Side-chain replacements in a minibinder against a bacterial universal stress protein

The target was a bacterial universal stress protein.

Target sequence: MSKKVGFLLVNKDYTLDGVRSALGLAVENMYAYAYVMNNELTDVSDYHKENIDWIRDMEGEVYSTVDANVDNLGLVKISLEEIGKQLRDLDFVIPYGILRSDKS

Starting minibinder: GKEFSIEVISATAEEIDDPDDPDDAYLIINATMKVTDEKGKEYIIIVNNAEVKYPKSIYEGYTLDEIVERQLLALGIMELADN

Structure prediction before any mutation:
């Protein structure tokens, strides 16, 4: 049975890498869902746009809470509330690209 | 505002092995956190005995505290949805 995995992408510097990682799991027979939060993505290459399309072809999805990403990249608009509802139905939730903050 | 975030006020966690799925780990988490939604509204969220499962491989090299902090992000989002 295919598992469902969700990527919480809250750090702009790692979001496109996170989408690529989600695609990697989709080709390994998982349903991958990416949630682009907090950040407007700019200068997105054709390669990354193709990765987004490929996730969808494999019956996953790439969502965003940020209107600019919906308008500019064709991501699917989602609210924070709906993200929370979806996360409860996933097999794994992966907060991606979260760096350890300094303690000072 | 416009940024979702959490601040962990307190947290404890207990690791539980899953003998049926040895590549996965379970945590039981008790935590209080302040969650700020994308509109800037703040919530105090308390989770009690929340069960979380994740593949061990995604957190190789992480301390338990680091894993808990990351999983609380997901729990905070889920708890906001219940409002």
């Amino acid at each position: 049975m295919s598992k469902k995995v969700g990527f919480l992408l809250v750090n702009k510097d790692y979001t496109l890498d996170g989408v690529r990682s989600a695609l990697g799991l989709a080709v390994e027979n998982m349903y991958a869902y990416a949630y682009v939060m907090n950040n407007e993505l700019t200068d997105v290459s054709d390669y990354h746009k193709e990765n987004i399309d490929w996730i969808r072809d494999m019956e996953g999805e790439v969502y965003s809470t940020v209107d600019a990403n919906v308008d500019n990249l064709g991501l699917v608009k989602i609210s924070l509330e709906e993200i929370g509802k979806q996360l409860r139905d996933l097999d794994f939730v992966i907060p991606y690209g979260i760096l350890r903050s300094d303690k000072s | 505002g416009k940024e979702f975030s959490i601040e962990v006020i307190s947290a404890t966690a207990e690791e539980i092995d899953d003998p049926d799925d040895p590549d996965d780990a379970y945590l039981i988490i008790n935590a209080t956190m302040k969650v700020t939604d994308e509109k800037g509204k703040e919530y105090i969220i308390i989770v009690n005995n929340a069960e979380v499962k994740y593949p061990k491989s995604i957190y190789e090299g992480y301390t338990l505290d680091e894993i808990v902090e990351r999983q609380l992000l997901a729990l905070g989002i889920m708890e906001l949805a219940d409002n």

All structures and binding effects described here were computed, and none was measured.

The binder replacement E38→N merited a look because it was predicted to impair binding. The loop glutamate had rested against target L80. The mutant could not be placed reliably on the target, so the loss of that contact by a shorter side chain was only a possible cause. The starting sequence remained the working design.

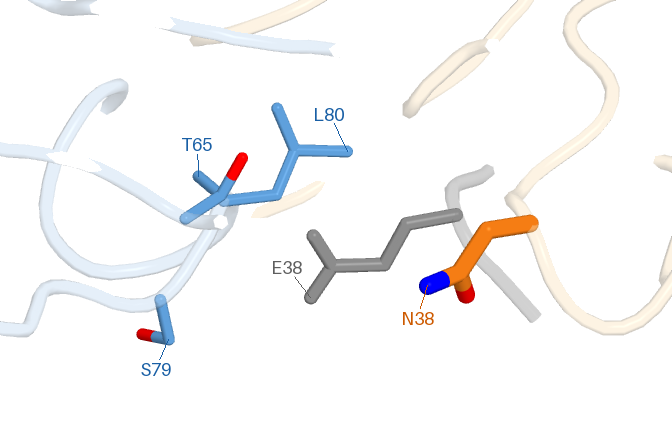
E38→N laid onto the earlier pose near target T65, S79 and L80, with the old side chain gray, the new one orange and target residues blue. The close-ups each come from a single predicted structure, whose polar contacts are dashed; a bond that most other predictions lack is treated as absent in the text.

Versus the working design, E66→D was predicted to bind about equally well. The helix glutamate had formed a salt bridge with target R100, whereas the shorter aspartate hydrogen-bonded to target S101. New contacts elsewhere, including binder Y62 against target R100 and a hydrogen bond from binder R70 to the target L99 backbone, may have compensated. The replacement was not kept.

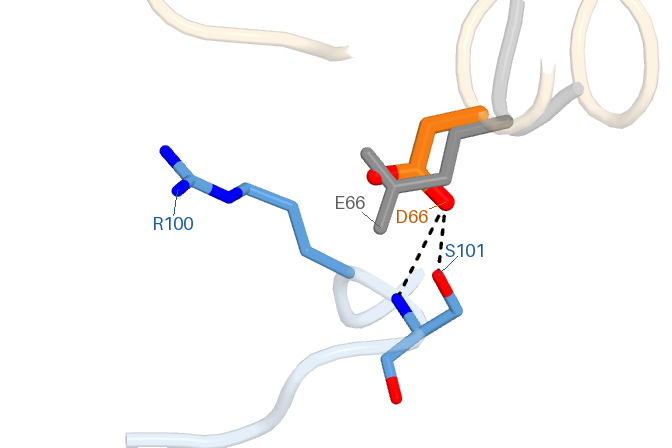
E66→D beside target R100 and S101.

For M78→L/E79→P, the prediction was greatly weakened binding. In the binder helix, M78 had lain against target L87 and R88, and E79 had paired with that arginine's charge. No dependable complex emerged. Proline lacks a backbone NH and may have disturbed the helix, but its effect could not be separated from the leucine's.

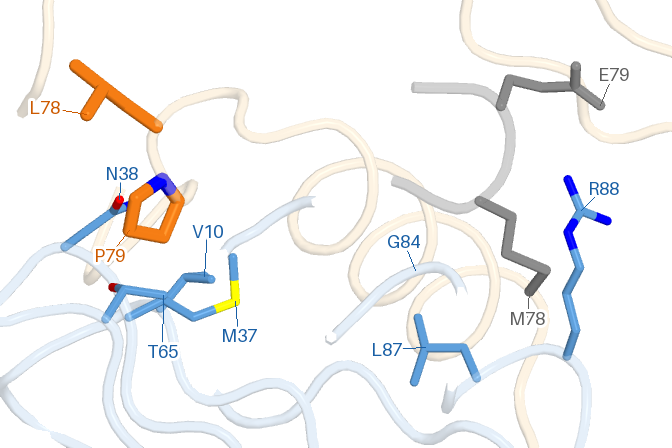
M78→L/E79→P laid onto the earlier pose, with target residues including G84, L87 and R88.

With M78→Y in place, predicted binding fell. The mutant's position on the target was uncertain. A flexible methionine plausibly fitted against target L87 and R88 more easily than a rigid aromatic ring could.

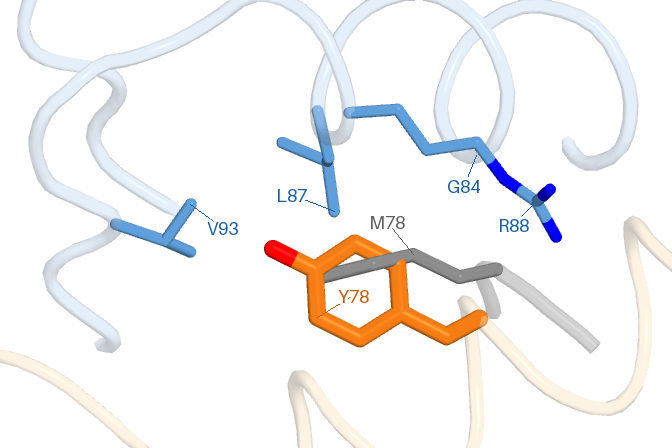
M78→Y among target G84, L87, R88 and V93.

The binder bearing P55→L was predicted to hold the target better than the working design, and took its place. Both side chains met target F92, but leucine probably offered the ring more nonpolar surface and suited the binder strand better. Binder Y62 and R70 also gained contacts with target R100 and L99, although these had appeared with E66→D without net benefit.

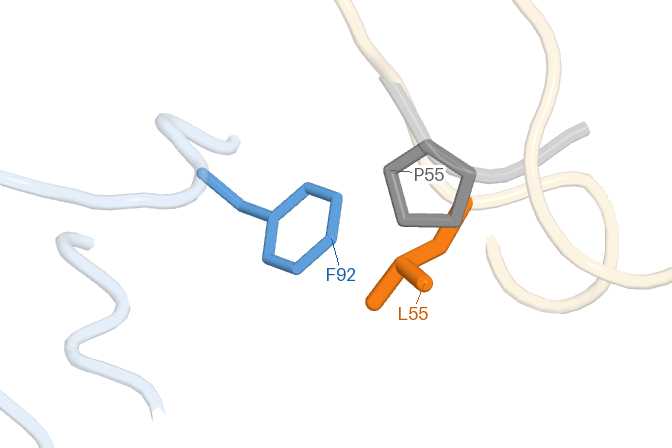
P55→L beside target F92.

A81→L was of interest because it weakened modelled binding. The helix alanine had sat against target E81 and G84. Leucine kept only the first contact, and the salt bridge from binder D82 to target R88 disappeared. Glycine lets a neighbouring helix approach closely, so there was probably little room for a larger group.

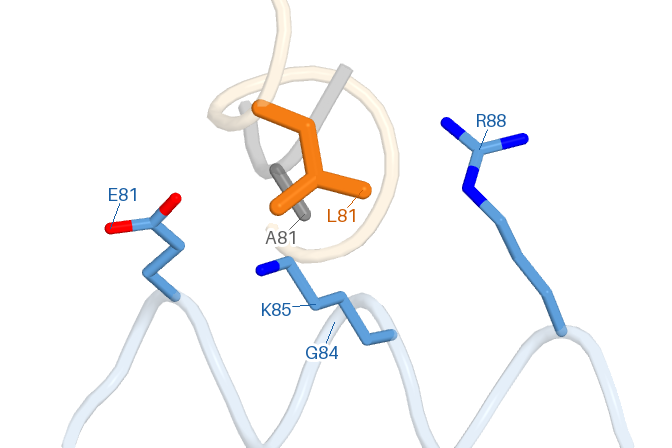
A81→L near target E81, G84, K85 and R88.

Compared with the working design, F4→S/I58→V was expected to bind far worse. Both positions lay in binder loops: F4 had covered target M37 and L80 and made a backbone hydrogen bond to target N38, while I58 had touched target I94. Both replacements removed nonpolar surface, a likely cost, but the mutant gave no trustworthy structure and neither was tested alone.

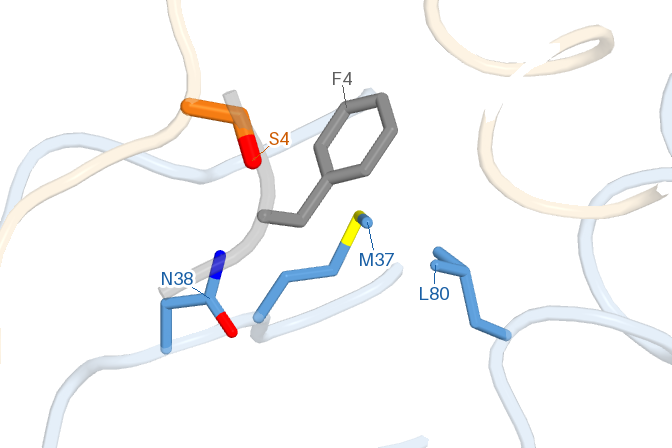
F4→S near target M37, N38 and L80.

The computed verdict on E66→Q was weaker binding. The glutamate's salt bridge to target R100 was lost, and the neutral glutamine only grazed target D102. Since aspartate had earlier been tolerated without that bridge, negative charge in this region may have mattered more than the particular pairing.

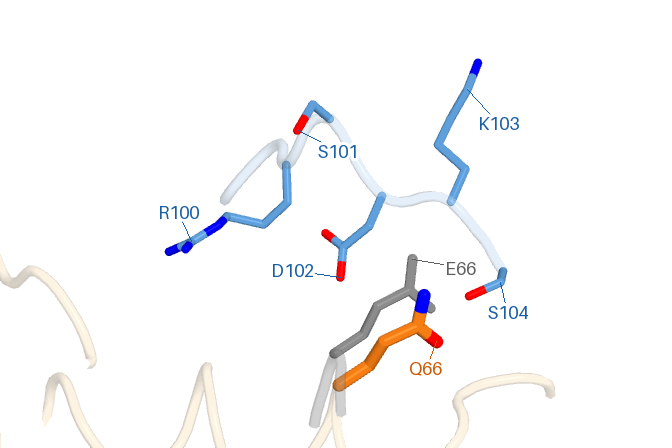
E66→Q beside target R100 through S104.

With R70→N in the binder helix, predicted binding stayed about level. Arginine had contacted target P95 and I98 and hydrogen-bonded to the backbone of target I98 and L99. Asparagine instead bonded to the target P95 backbone and lay against P95 and L99. Binder I6 and Y62 gained hydrogen bonds to the same target loop, while binder G61, Y62 and E66 lost contacts with target R100. The exchanges apparently balanced, and the mutant was set aside.

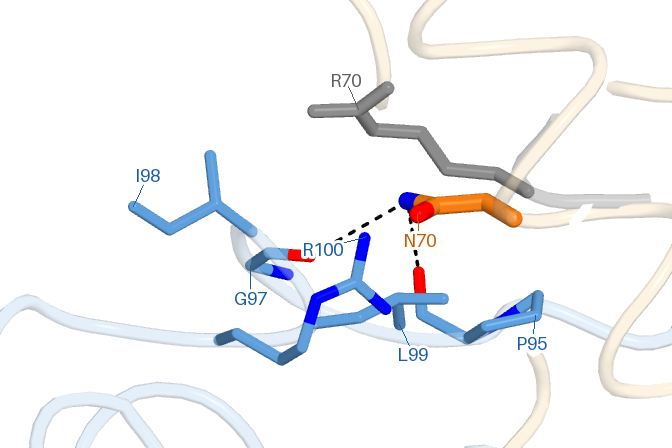
R70→N near target P95 and G97 through R100.

The mutant carrying Y62→L was predicted to hold the target less well than the working design. The loop tyrosine had leaned on target R100, an arrangement that suits an aromatic ring, whereas leucine found no lasting partner. Hydrogen bonds from binder G61 to target R100 and from binder R70 to target L99 also vanished, suggesting that the ring had helped to organize its neighbours.

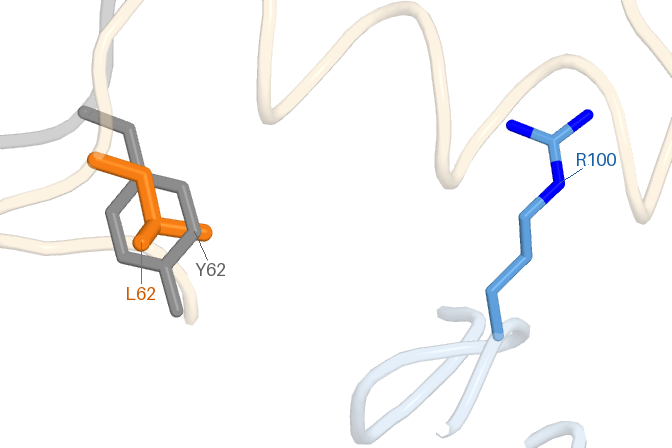
Y62→L beside target R100.

I6→V/D24→L deserved attention because it improved predicted binding, and both strand replacements joined the working design. Binder position 6 had no consistent target contact before or after. At position 24, leucine took over the aspartate's contact with target F92, a more natural match for a nonpolar ring. A close approach between the positive charges of binder K53 and target K3 also disappeared. Neither replacement could be credited alone.

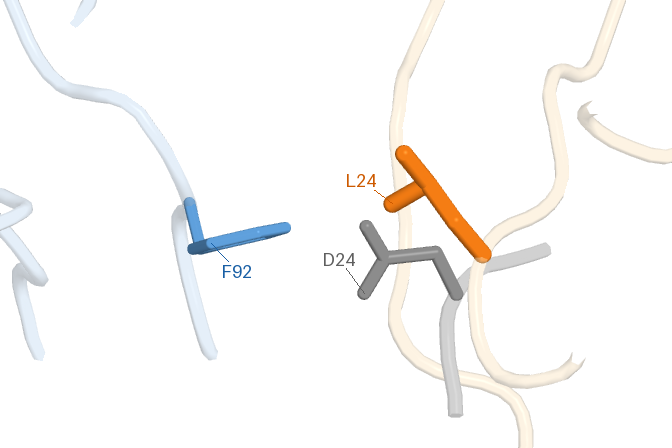
D24→L beside target F92.

Against the working design, R70→D was computed to bind better, and it was carried forward. Aspartate stayed against target P95 but gave up the hydrogen bonds to the target I98 and L99 backbone for a salt bridge with target R100. Binder E69 also bridged to that arginine, while binder E66 went from an ion pair to a packing contact. Because the similarly sized asparagine had brought no gain, the negative charge was the likely advantage.

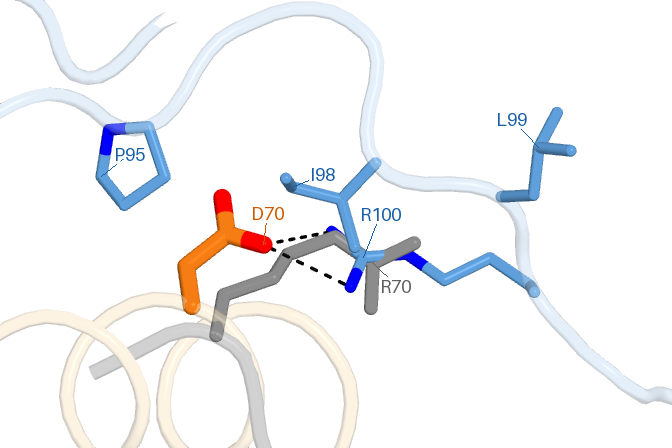
R70→D near target P95, I98, L99 and R100.

For Y54→L/I77→W, the calculation indicated much weaker binding. Binder Y54, on a strand, had only brushed target F92, but I77 had reached from the helix into a cluster of target L8, M37, L80, I83 and L87. Tryptophan may have overfilled this site, although the paired change and the lack of a credible complex left that unproven.

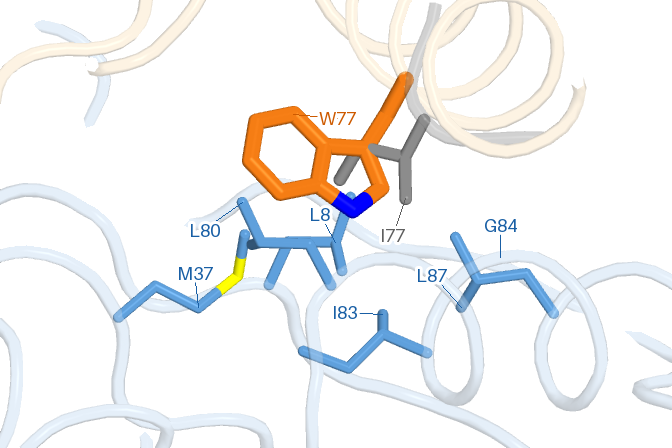
I77→W among target L8, M37, L80, I83, G84 and L87.

Once M78→R was introduced, modelled binding dropped. Arginine retained the methionine's packing and backbone hydrogen bond with target R88 but lost target G84 and L87. It also set a positive charge beside that of target R88, so repulsion probably compounded the poorer fit.

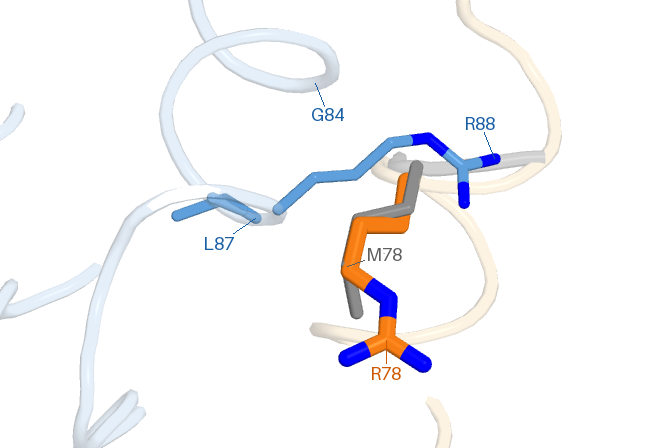
M78→R near target G84, L87 and R88.

The binder with E79→I was expected to grip the target far more weakly than the working design. The glutamate's salt bridge to target R88 gave way to a glancing contact. This suggested that the acid was important, and that its removal could also have hurt the earlier proline mutant.

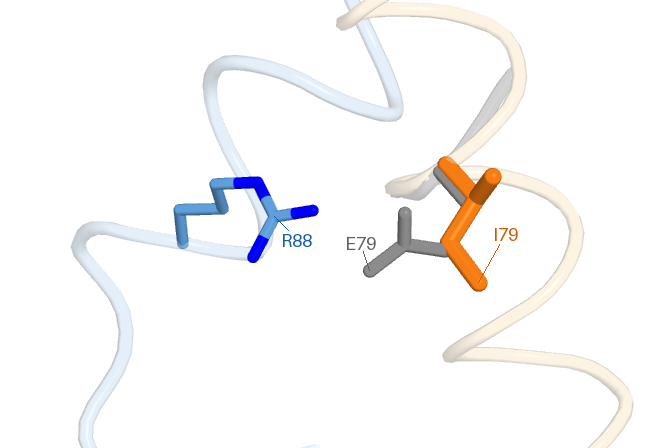
E79→I beside target R88.

L55→Y/A81→W was notable because it sharply impaired predicted binding. Tyrosine still met target F92, as leucine had, but tryptophan lost the alanine's contacts with target E81 and G84 and formed no stable new ones. Excess bulk at binder position 81 would agree with the A81→L result, though the tyrosine may have contributed.

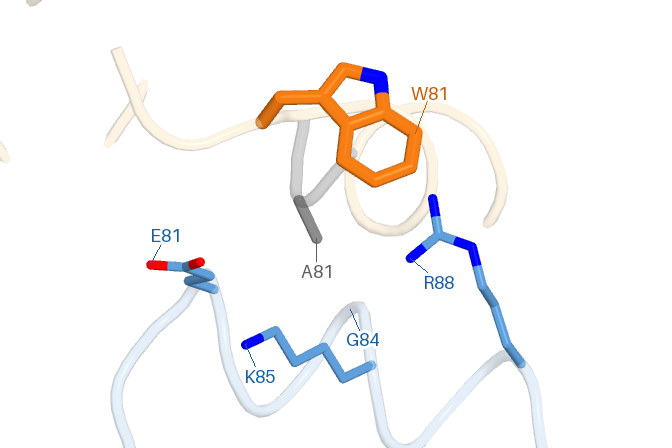
A81→W near target E81, G84, K85 and R88.

The best design carried I6→V/D24→L/P55→L/R70→D. Its interface was modelled with confidence, and it was predicted to bind far better than the starting minibinder.

Final sequence: GKEFSVEVISATAEEIDDPDDPDLAYLIINATMKVTDEKGKEYIIIVNNAEVKYLKSIYEGYTLDEIVEDQLLALGIMELADN

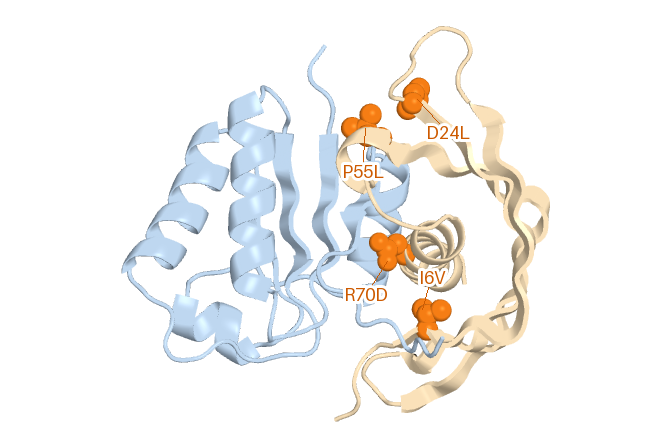
The final complex, with the target pale blue, the binder pale orange and side chains that differ from the start as orange spheres.

The predictions favored a binder that matched the target's nonpolar patches closely in size. On the binder helix, this meant isoleucine at 77 in the cluster around target L8 and I83, methionine at 78 against target L87, and a small alanine at 81 opposite target G84. Outside the helix, they favored leucine at 55 against target F92, joined by leucine at 24, which was tested only alongside valine at 6. Binder F4 and E38 were retained against target L80, and binder I58 against target I94.

The predictions also favored acids around two target arginines: binder E79 and D82 facing R88, and binder E66, E69 and D70 facing R100, with tyrosine kept at binder position 62. They disfavored neutralizing binder position 66 or 79, enlarging 81, and placing tyrosine or a positive charge at 78. On the weaker evidence of paired replacements, they also argued against proline at 79, tryptophan at 77 and smaller side chains at 4 and 58.